User: What surface is a nanobody meant to cover on this NIPSNAP domain-containing protein from Oxalobacteraceae?

Target sequence: MSMNLVVLIKIKYGRVEEAVSILKEIAQFLEPHGWKLLASYTPFIGDLGHLYDIWEVPDANAVPNALTALAGNKKWEEVFARWSDVCESEHISVCAKVI

Starting nanobody: QVQLQESGGGLVQPGGSLRLSCAASGSISNFYRMGWYRQTPGNQRELVATISRSGNTFYADSLKGRFTISRENAENTVYLQMNSLKPEDTAIYYCKYFQITEFFTGETYWGQGTQVTVSS

Predicted complex (target, then binder):
């Protein structure tokens, strides 16, 4: 049964556009593992410097399964390195769709 | 909660070498990268090098060949070997730790900073 991930991400000051570029690369790596990026939002008003990402994923184990499968992949590790450079924090919720 | 312990800075002449050390302890996840950033007065912290738990390295382009990052598996400790140091390498070097936890949280931790000074 597919589920949705909602990811709230705090981005290092001034680097939201860079983070969006990296997110597109992340999405390419995650797609073979059943992740589909549905949308990514950055507040126009409100908590600036954040991303709100909406994913469709195969099940509740999507995060550890993908991270485990990609561990040691050189190209993934380089993208993750760049992500860790721009990401201050992130919170990932596995969500049920209510509407 | 991750604690970082840094060591290895100091004063060195141009062309000299230093080795920085950073040890992570506490709630360590299976999915992390550690490394160093450096900061000069009036500037933002800039990437120097990072290494993943699996040993994948990433370097700032300008430092290629002079600096080597490595890790010690048993203690979640990383080392930065800095060779052929130049006056422009003078900065505060901060250990950085980033992880994705088992509770799906991405977390960043910074060390206290270690002064490296390259001058005659």
């Amino acid at each position: 049964m597919s589920m949705n991930l909602v990811v709230l991400i705090k981005i290092k000051y001034g680097r939201v556009e860079e983070a969006v570029s990296i997110l597109k690369e992340i999405a390419q790596f995650l797609e073979p593992h059943g992740w589909k990026l549905l949308a990514s939002y950055t507040p126009f008003i409100g908590d600036l410097g954040h991303l709100y990402d909406i994913w469709e994923v195969p099940d509740a184990n999507a995060v550890p399964n993908a991270l485990t499968a990609l561990a040691g992949n050189k190209k993934w590790e380089e993208v993750f390195a760049r992500w860790s450079d721009v990401c201050e924090s992130e919170h990932i919720s596995v969500c049920a769709k209510v509407i | 909660q991750v604690q970082l312990q840094e060591s290895g800075g100091g004063l060195v002449q141009p062309g000299g070498s230093l080795r920085l050390s950073c040890a992570a302890s506490g709630s360590i996840s299976n999915f992390y990268r550690m490394g160093w950033y450096r900061q000069t007065p009036g500037n933002q912290r800039e990437l120097v090098a990072t290494i993943s738990r699996s040993g994948n390295t990433f370097y700032a382009d300008s430092l290629k060949g002079r600096f080597t990052i490595s890790r010690e598996n048993a203690e979640n400790t990383v080392y930065l070997q800095m060779n052929s140091l130049k006056p422009e390498d003078t900065a505060i070097y901060y250990c950085k730790y980033f992880q994705i936890t088992e509770f799906f949280t991405g977390e960043t931790y910074w060390g206290q900073g270690t002064q490296v000074t390259v001058s005659s």

Model: The site combines helical surface, around target residues V63 to L67 and E77 to D85, with a strand running from E88 to I92. It mixes hydrophobic and charged side chains. All structures and effects here are computed, not measured. Numbering is sequential along each chain, and each candidate is compared with its parent, the best design so far.

User: What do N56S in CDR2 and I100A in CDR3 do?

Model: Together they are expected to hurt. Both shorten side chains, but neither this candidate nor the starting nanobody is placed reliably on the target, so contacts cannot explain it.

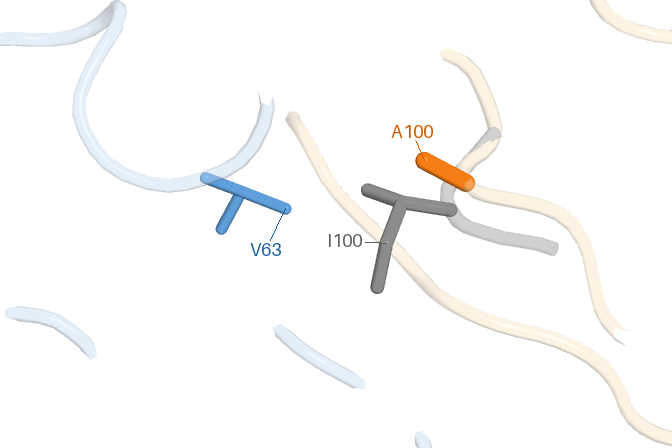
I100A near target V63, with the old binder laid onto the new pose, the old side chain gray, the new one orange and target residues blue. These views use one predicted model apiece and draw its polar contacts as dashes; the description keeps to bonds found in a majority of the models.

User: What about R33M in CDR1 with F98A in CDR3?

Model: The pair underperforms in silico. It removes a positive charge and an aromatic ring, and the binding geometry remains uncertain.

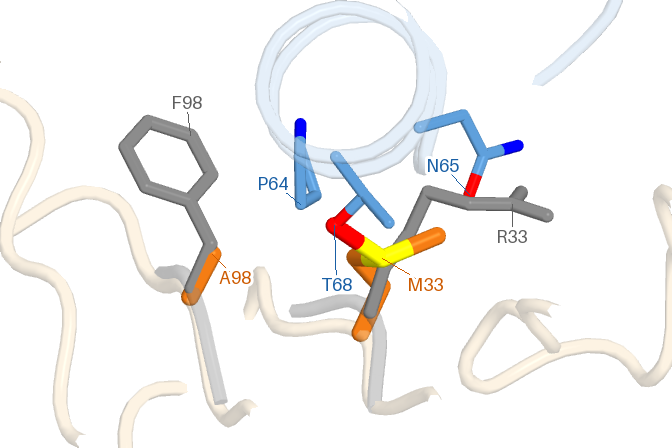
R33M and F98A near target P64, N65 and T68, with the old binder overlaid on the new pose.

User: And G106E in CDR3?

Model: The predicted effect is negative. A flexible glycine becomes acidic, but there is no dependable pose to interpret.

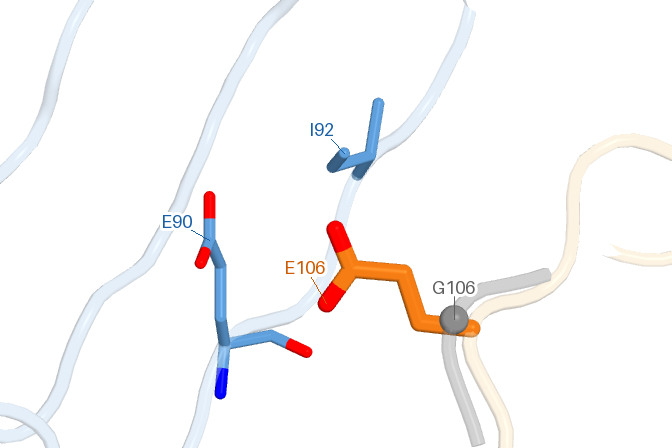
G106E near target E90 and I92, with the old binder overlaid on the new pose.

User: Suppose F31P, T50A, S54I and K96S come together, across all three CDRs?

Model: The calculation disfavors them. With the placement still unresolved, none of the four can be singled out.

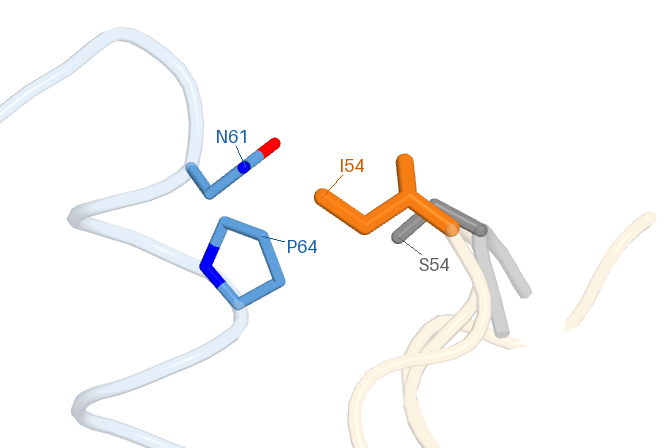
S54I near target N61 and P64, with the old binder overlaid on the new pose.

User: How do T50F and F58Y in CDR2 fare?

Model: They underperform in silico, so the starting sequence remains the parent. Where the added ring and hydroxyl would meet the target is unclear.

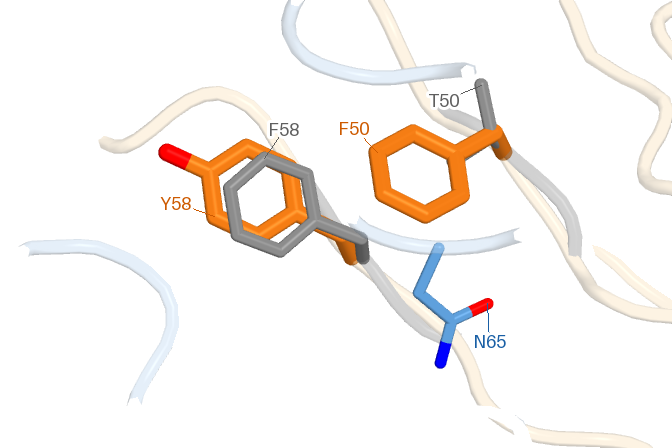
F58Y and T50F near target N65, with the old binder overlaid on the new pose.

User: What does F98Y in CDR3 do?

Model: The modelled interaction gets much stronger, and this candidate becomes the parent. The nanobody now has a well-defined pose, in which Y98 rests against target F80, S84 and C87 and hydrogen-bonds to target E90. Tyrosine adds only a hydroxyl to phenylalanine, so that bond probably helps fix the ring between helix and strand.

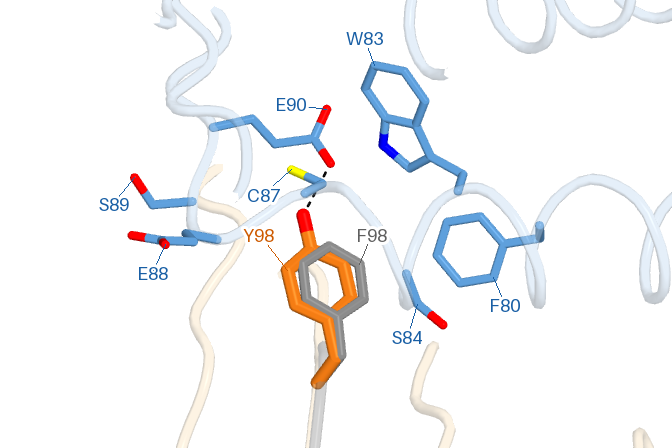
F98Y among target F80, S84, C87 and E90.

User: And Y98H at the same position?

Model: It is expected to hurt badly. H98 touches and hydrogen-bonds to target S84, but loses the contacts with F80, C87 and E90. The smaller ring seems unable to span the site. Binder K96 also ends up near target K12, a possible repulsion.

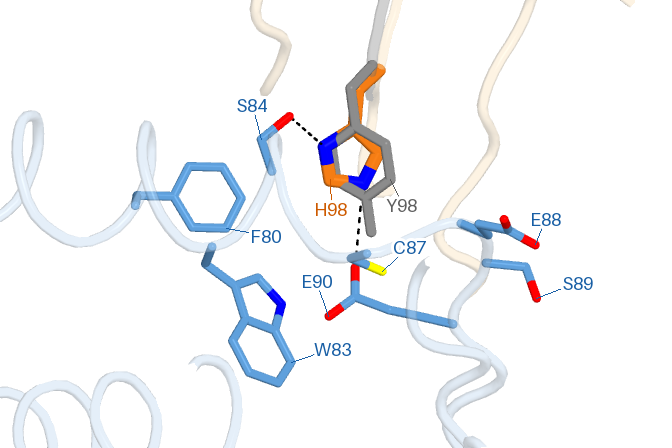
Y98H among target F80, S84, C87 and E90.

User: What happens with R33K in CDR1?

Model: It is strongly disfavored by the calculation. In the parent, R33 forms a salt bridge with target E77 and lies against F80 and A81; with lysine, the pose becomes uncertain. Charge alone appears insufficient, perhaps because arginine's reach and flat guanidinium group suit this helix.

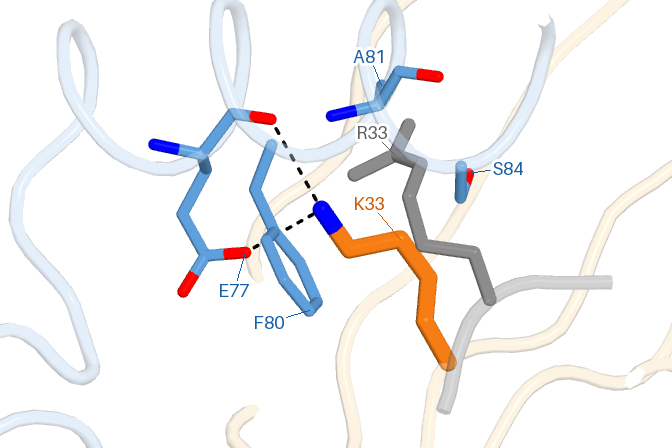
R33K beside target E77, F80, A81 and S84.

User: How about S54N in CDR2?

Model: The predicted effect is about neutral, and the parent keeps serine. Either residue hydrogen-bonds to target E77, which suggests that both small polar side chains do the same job.

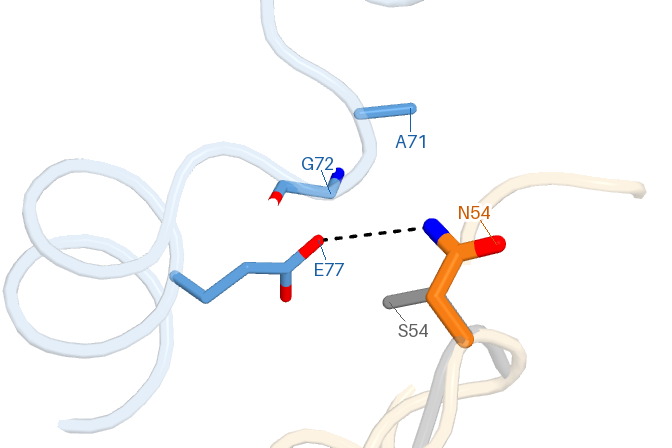
S54N beside target A71, G72 and E77.

User: What do F104G and T105N in CDR3 do?

Model: They outperform the parent in silico and are carried forward. Binder F104 nestles against target V63, P64, I92 and V94 and makes a backbone hydrogen bond with I92, whereas glycine only grazes V63 and I92. Meanwhile N105, replacing a loosely engaged threonine, leans on target H91 and bonds to the I92 backbone. Glycine may let the loop settle along the strand, but neither change is tested alone.

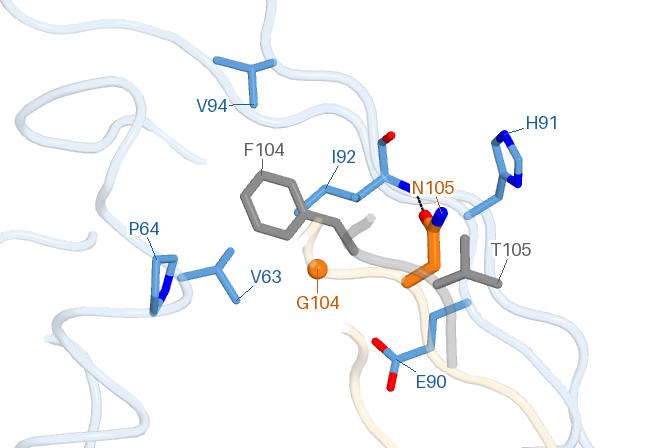
F104G and T105N beside target V63, P64, H91, I92 and V94.

User: And F103N with G106S, in the same loop?

Model: The modelled interaction gets much weaker. Binder residue 103 only brushes target I92 before and after. S106 keeps glycine's backbone pairing with target E90 and adds packing and further hydrogen bonding there. These contacts do not explain the loss.

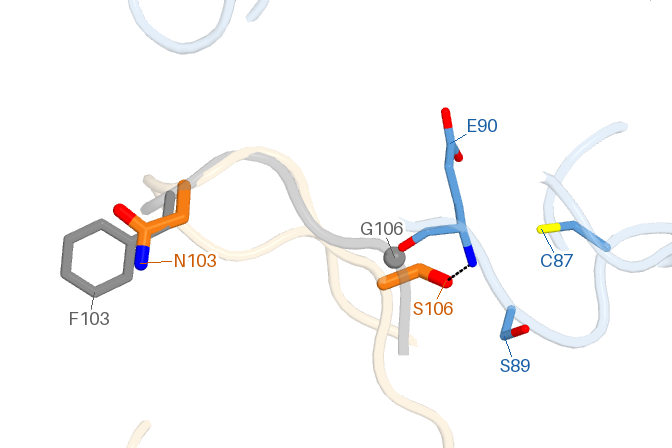
G106S and F103N with target C87, S89 and E90.

User: What about N56V in CDR2 with F103Y, G104I and T108I in CDR3?

Model: The predicted effect is strongly negative. V56 keeps asparagine's contact with target E77 and adds K74, Y103 finds no stable partner, and I104 just skims target I92. I108 cannot make threonine's side-chain hydrogen bond to the target E88 backbone. Binder N105 also loses its bond to I92, and R33 its contact with target F80. A looser hold on the strand may contribute, though no single change can be blamed.

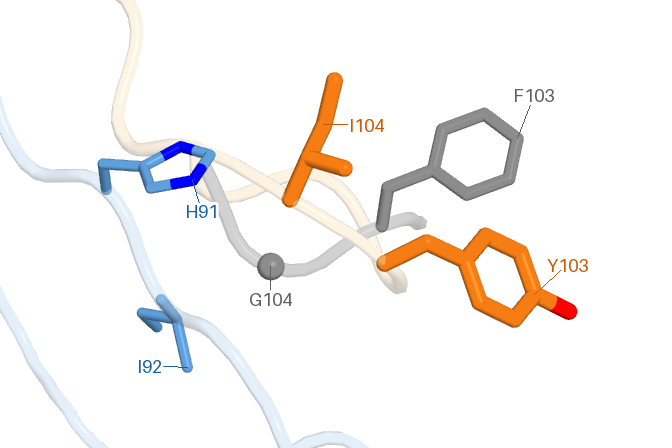
G104I and F103Y near target H91 and I92, with the old binder overlaid on the new pose.

User: What does G106S do alone?

Model: It leaves the modelled interaction about unchanged and is not adopted. Serine adds hydrogen bonds to target E90, and binder T108 gains backbone pairing with target E88, while binder F31 loses contact with target T68. Extra bonds need not mean a better prediction. This also suggests that the earlier pair's loss involves F103N, alone or in combination.

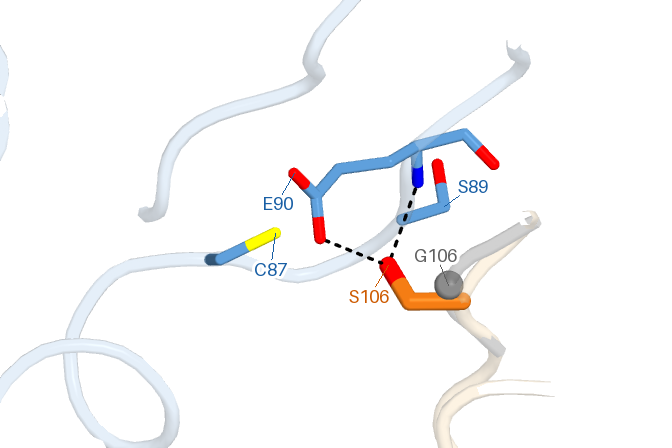
G106S beside target C87, S89 and E90.

User: How do R33H in CDR1 and S52Y in CDR2 fare?

Model: They underperform by a wide margin in silico. H33 retains arginine's contact with target F80 but not A81. Y52 trades serine's hydrogen bond to target E77 for bonds to the E77 and A81 backbone, and presses against E77 and F80. Binder N56 switches from packing to hydrogen bonding with E77, while F31 and Y98 lose target T68 and C87, respectively. The new rings may disturb how the nanobody sits on the helix.

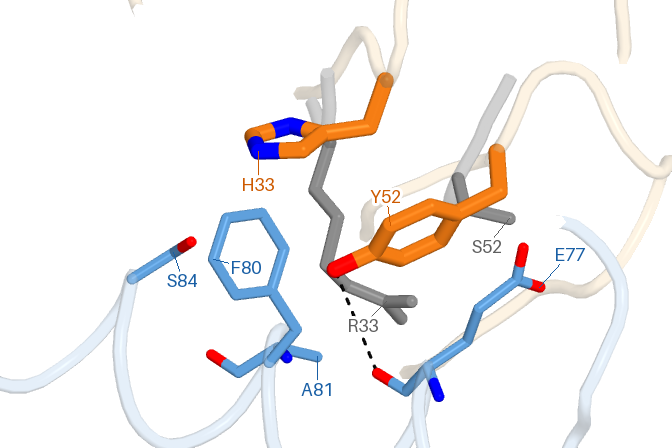
R33H and S52Y beside target E77, F80, A81 and S84.

User: Suppose F31I in CDR1 and F58Y in CDR2 join I100V and G106S in CDR3?

Model: The set is expected to help and becomes the parent. At binder position 31, isoleucine keeps target L67 and exchanges T68 for F80. V100 stays on F80 but gives up L67, and Y58 covers target A81 and R82 as phenylalanine does. S106 again adds bonds to target E90, with T108 pairing to target E88. Since G106S alone is neutral, the gain probably needs the other changes, perhaps through a better hydrophobic fit around F80.

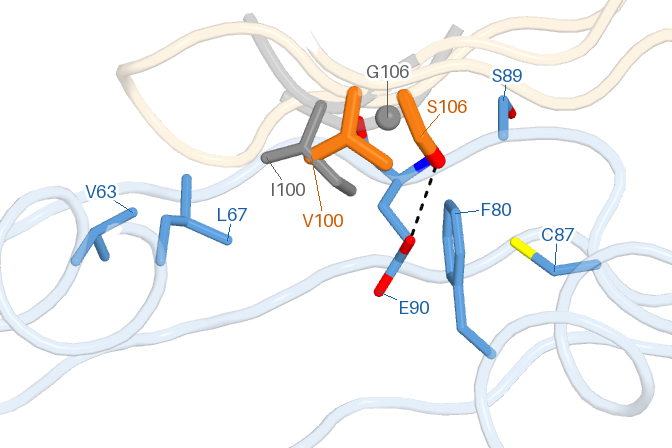
G106S and I100V with target V63, L67, F80 and E90.

User: What about S52I and Y58N in CDR2?

Model: The calculation heavily disfavors them. S52's hydrogen bond to target E77 and Y58's packing against A81 and R82 vanish, and neither replacement holds a lasting contact. The pose shifts, separating binder I31 from target F80 and breaking the bonds from binder K96 and Y98 to target S84 and E90. The original pair plausibly helps steady the whole interface.

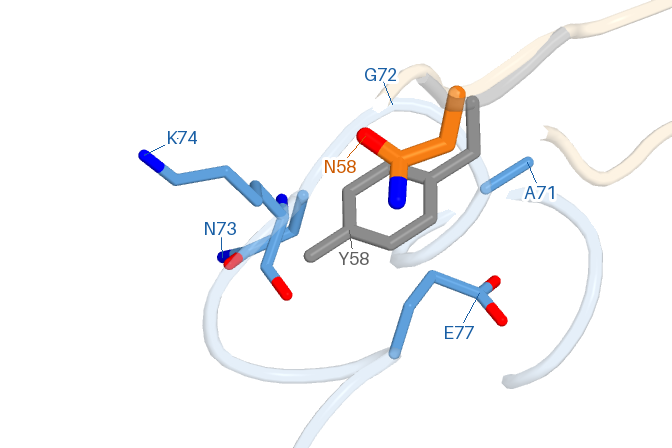
Y58N with target A71, G72, N73, K74 and E77, with the old binder overlaid on the new pose.

User: And V100P with S106D in CDR3?

Model: They are expected to hurt greatly. The parent's V100 touches target F80 and its S106 bonds to target E90, but the candidate cannot be placed reliably. Proline may distort the loop and aspartate may repel E90; their effects cannot be separated.

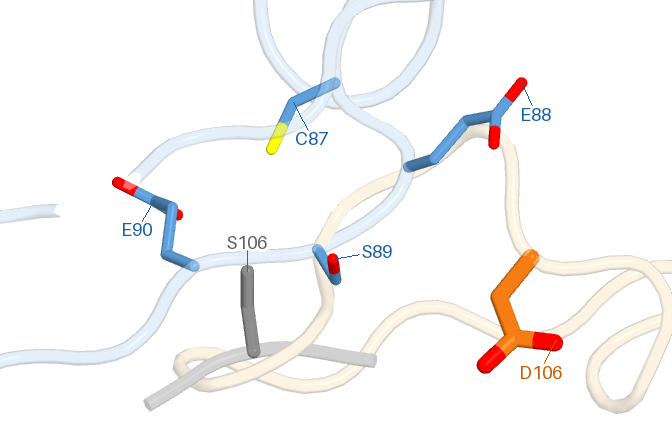
S106D near target C87, E88, S89 and E90, with the candidate laid onto the parent's pose.

User: What do N56F and Y58K in CDR2 do with F103D and S106G in CDR3?

Model: The modelled interaction weakens sharply. Binder residue 56 moves from target E77 to E78, and K58 leaves A81 and R82 for a glancing contact with D85. Position 103 stays peripheral, while G106 keeps only the backbone pairing with target E90. Binder Y32 gains target F80, but I31 and R33 lose it, and I31 also loses L67. Poorer coverage of the helices is a plausible cause.

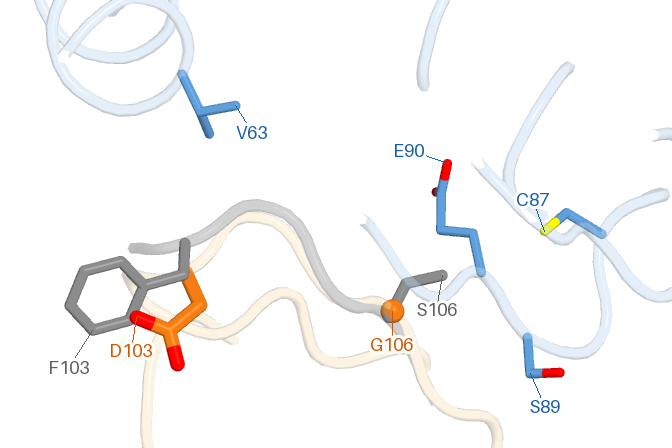
S106G and F103D with target V63, C87, S89 and E90.

User: Which design comes out best overall?

Model: The one carrying F31I, F58Y, F98Y, I100V, F104G, T105N and G106S. It far outperforms the start in silico, with a confidently predicted interface.

Its sequence: QVQLQESGGGLVQPGGSLRLSCAASGSISNIYRMGWYRQTPGNQRELVATISRSGNTYYADSLKGRFTISRENAENTVYLQMNSLKPEDTAIYYCKYYQVTEFGNSETYWGQGTQVTVSS

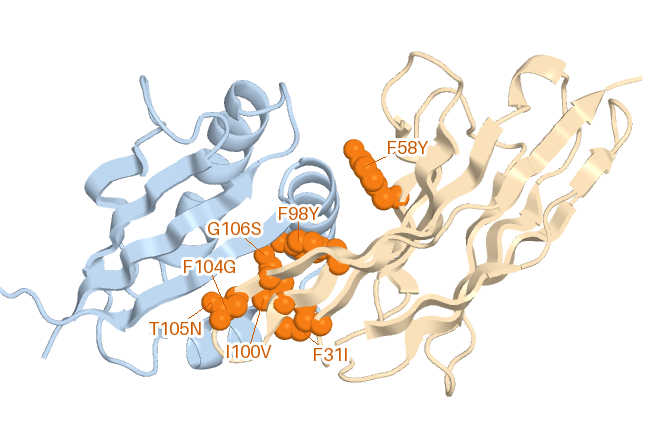
The whole final complex, with the target pale blue, the binder pale orange and side chains that differ from the start as orange spheres.

User: So what does this target want from a binder?

Model: The predictions most clearly favor tyrosine at binder position 98, linking target F80, S84 and C87 to E90, and arginine at 33, spanning target E77, F80 and A81.

The other preferences rest mostly on grouped changes. On the helices, the favored design puts branched hydrophobic I31 and V100 against target F80, an aromatic ring at 58 over target A81 and R82, and small hydrogen-bond donors at 52 and 54 toward target E77. Along the strand, it follows G104 with polar N105, S106 and T108, which bond to the backbone of target I92, E90 and E88.

The calculations argue against phenylalanine or histidine at 98 and lysine at 33. Less directly, they disfavor bulk at 52, losing the ring at 58, proline at 100, replacing F103, acidic residues at 106 and isoleucine at 108.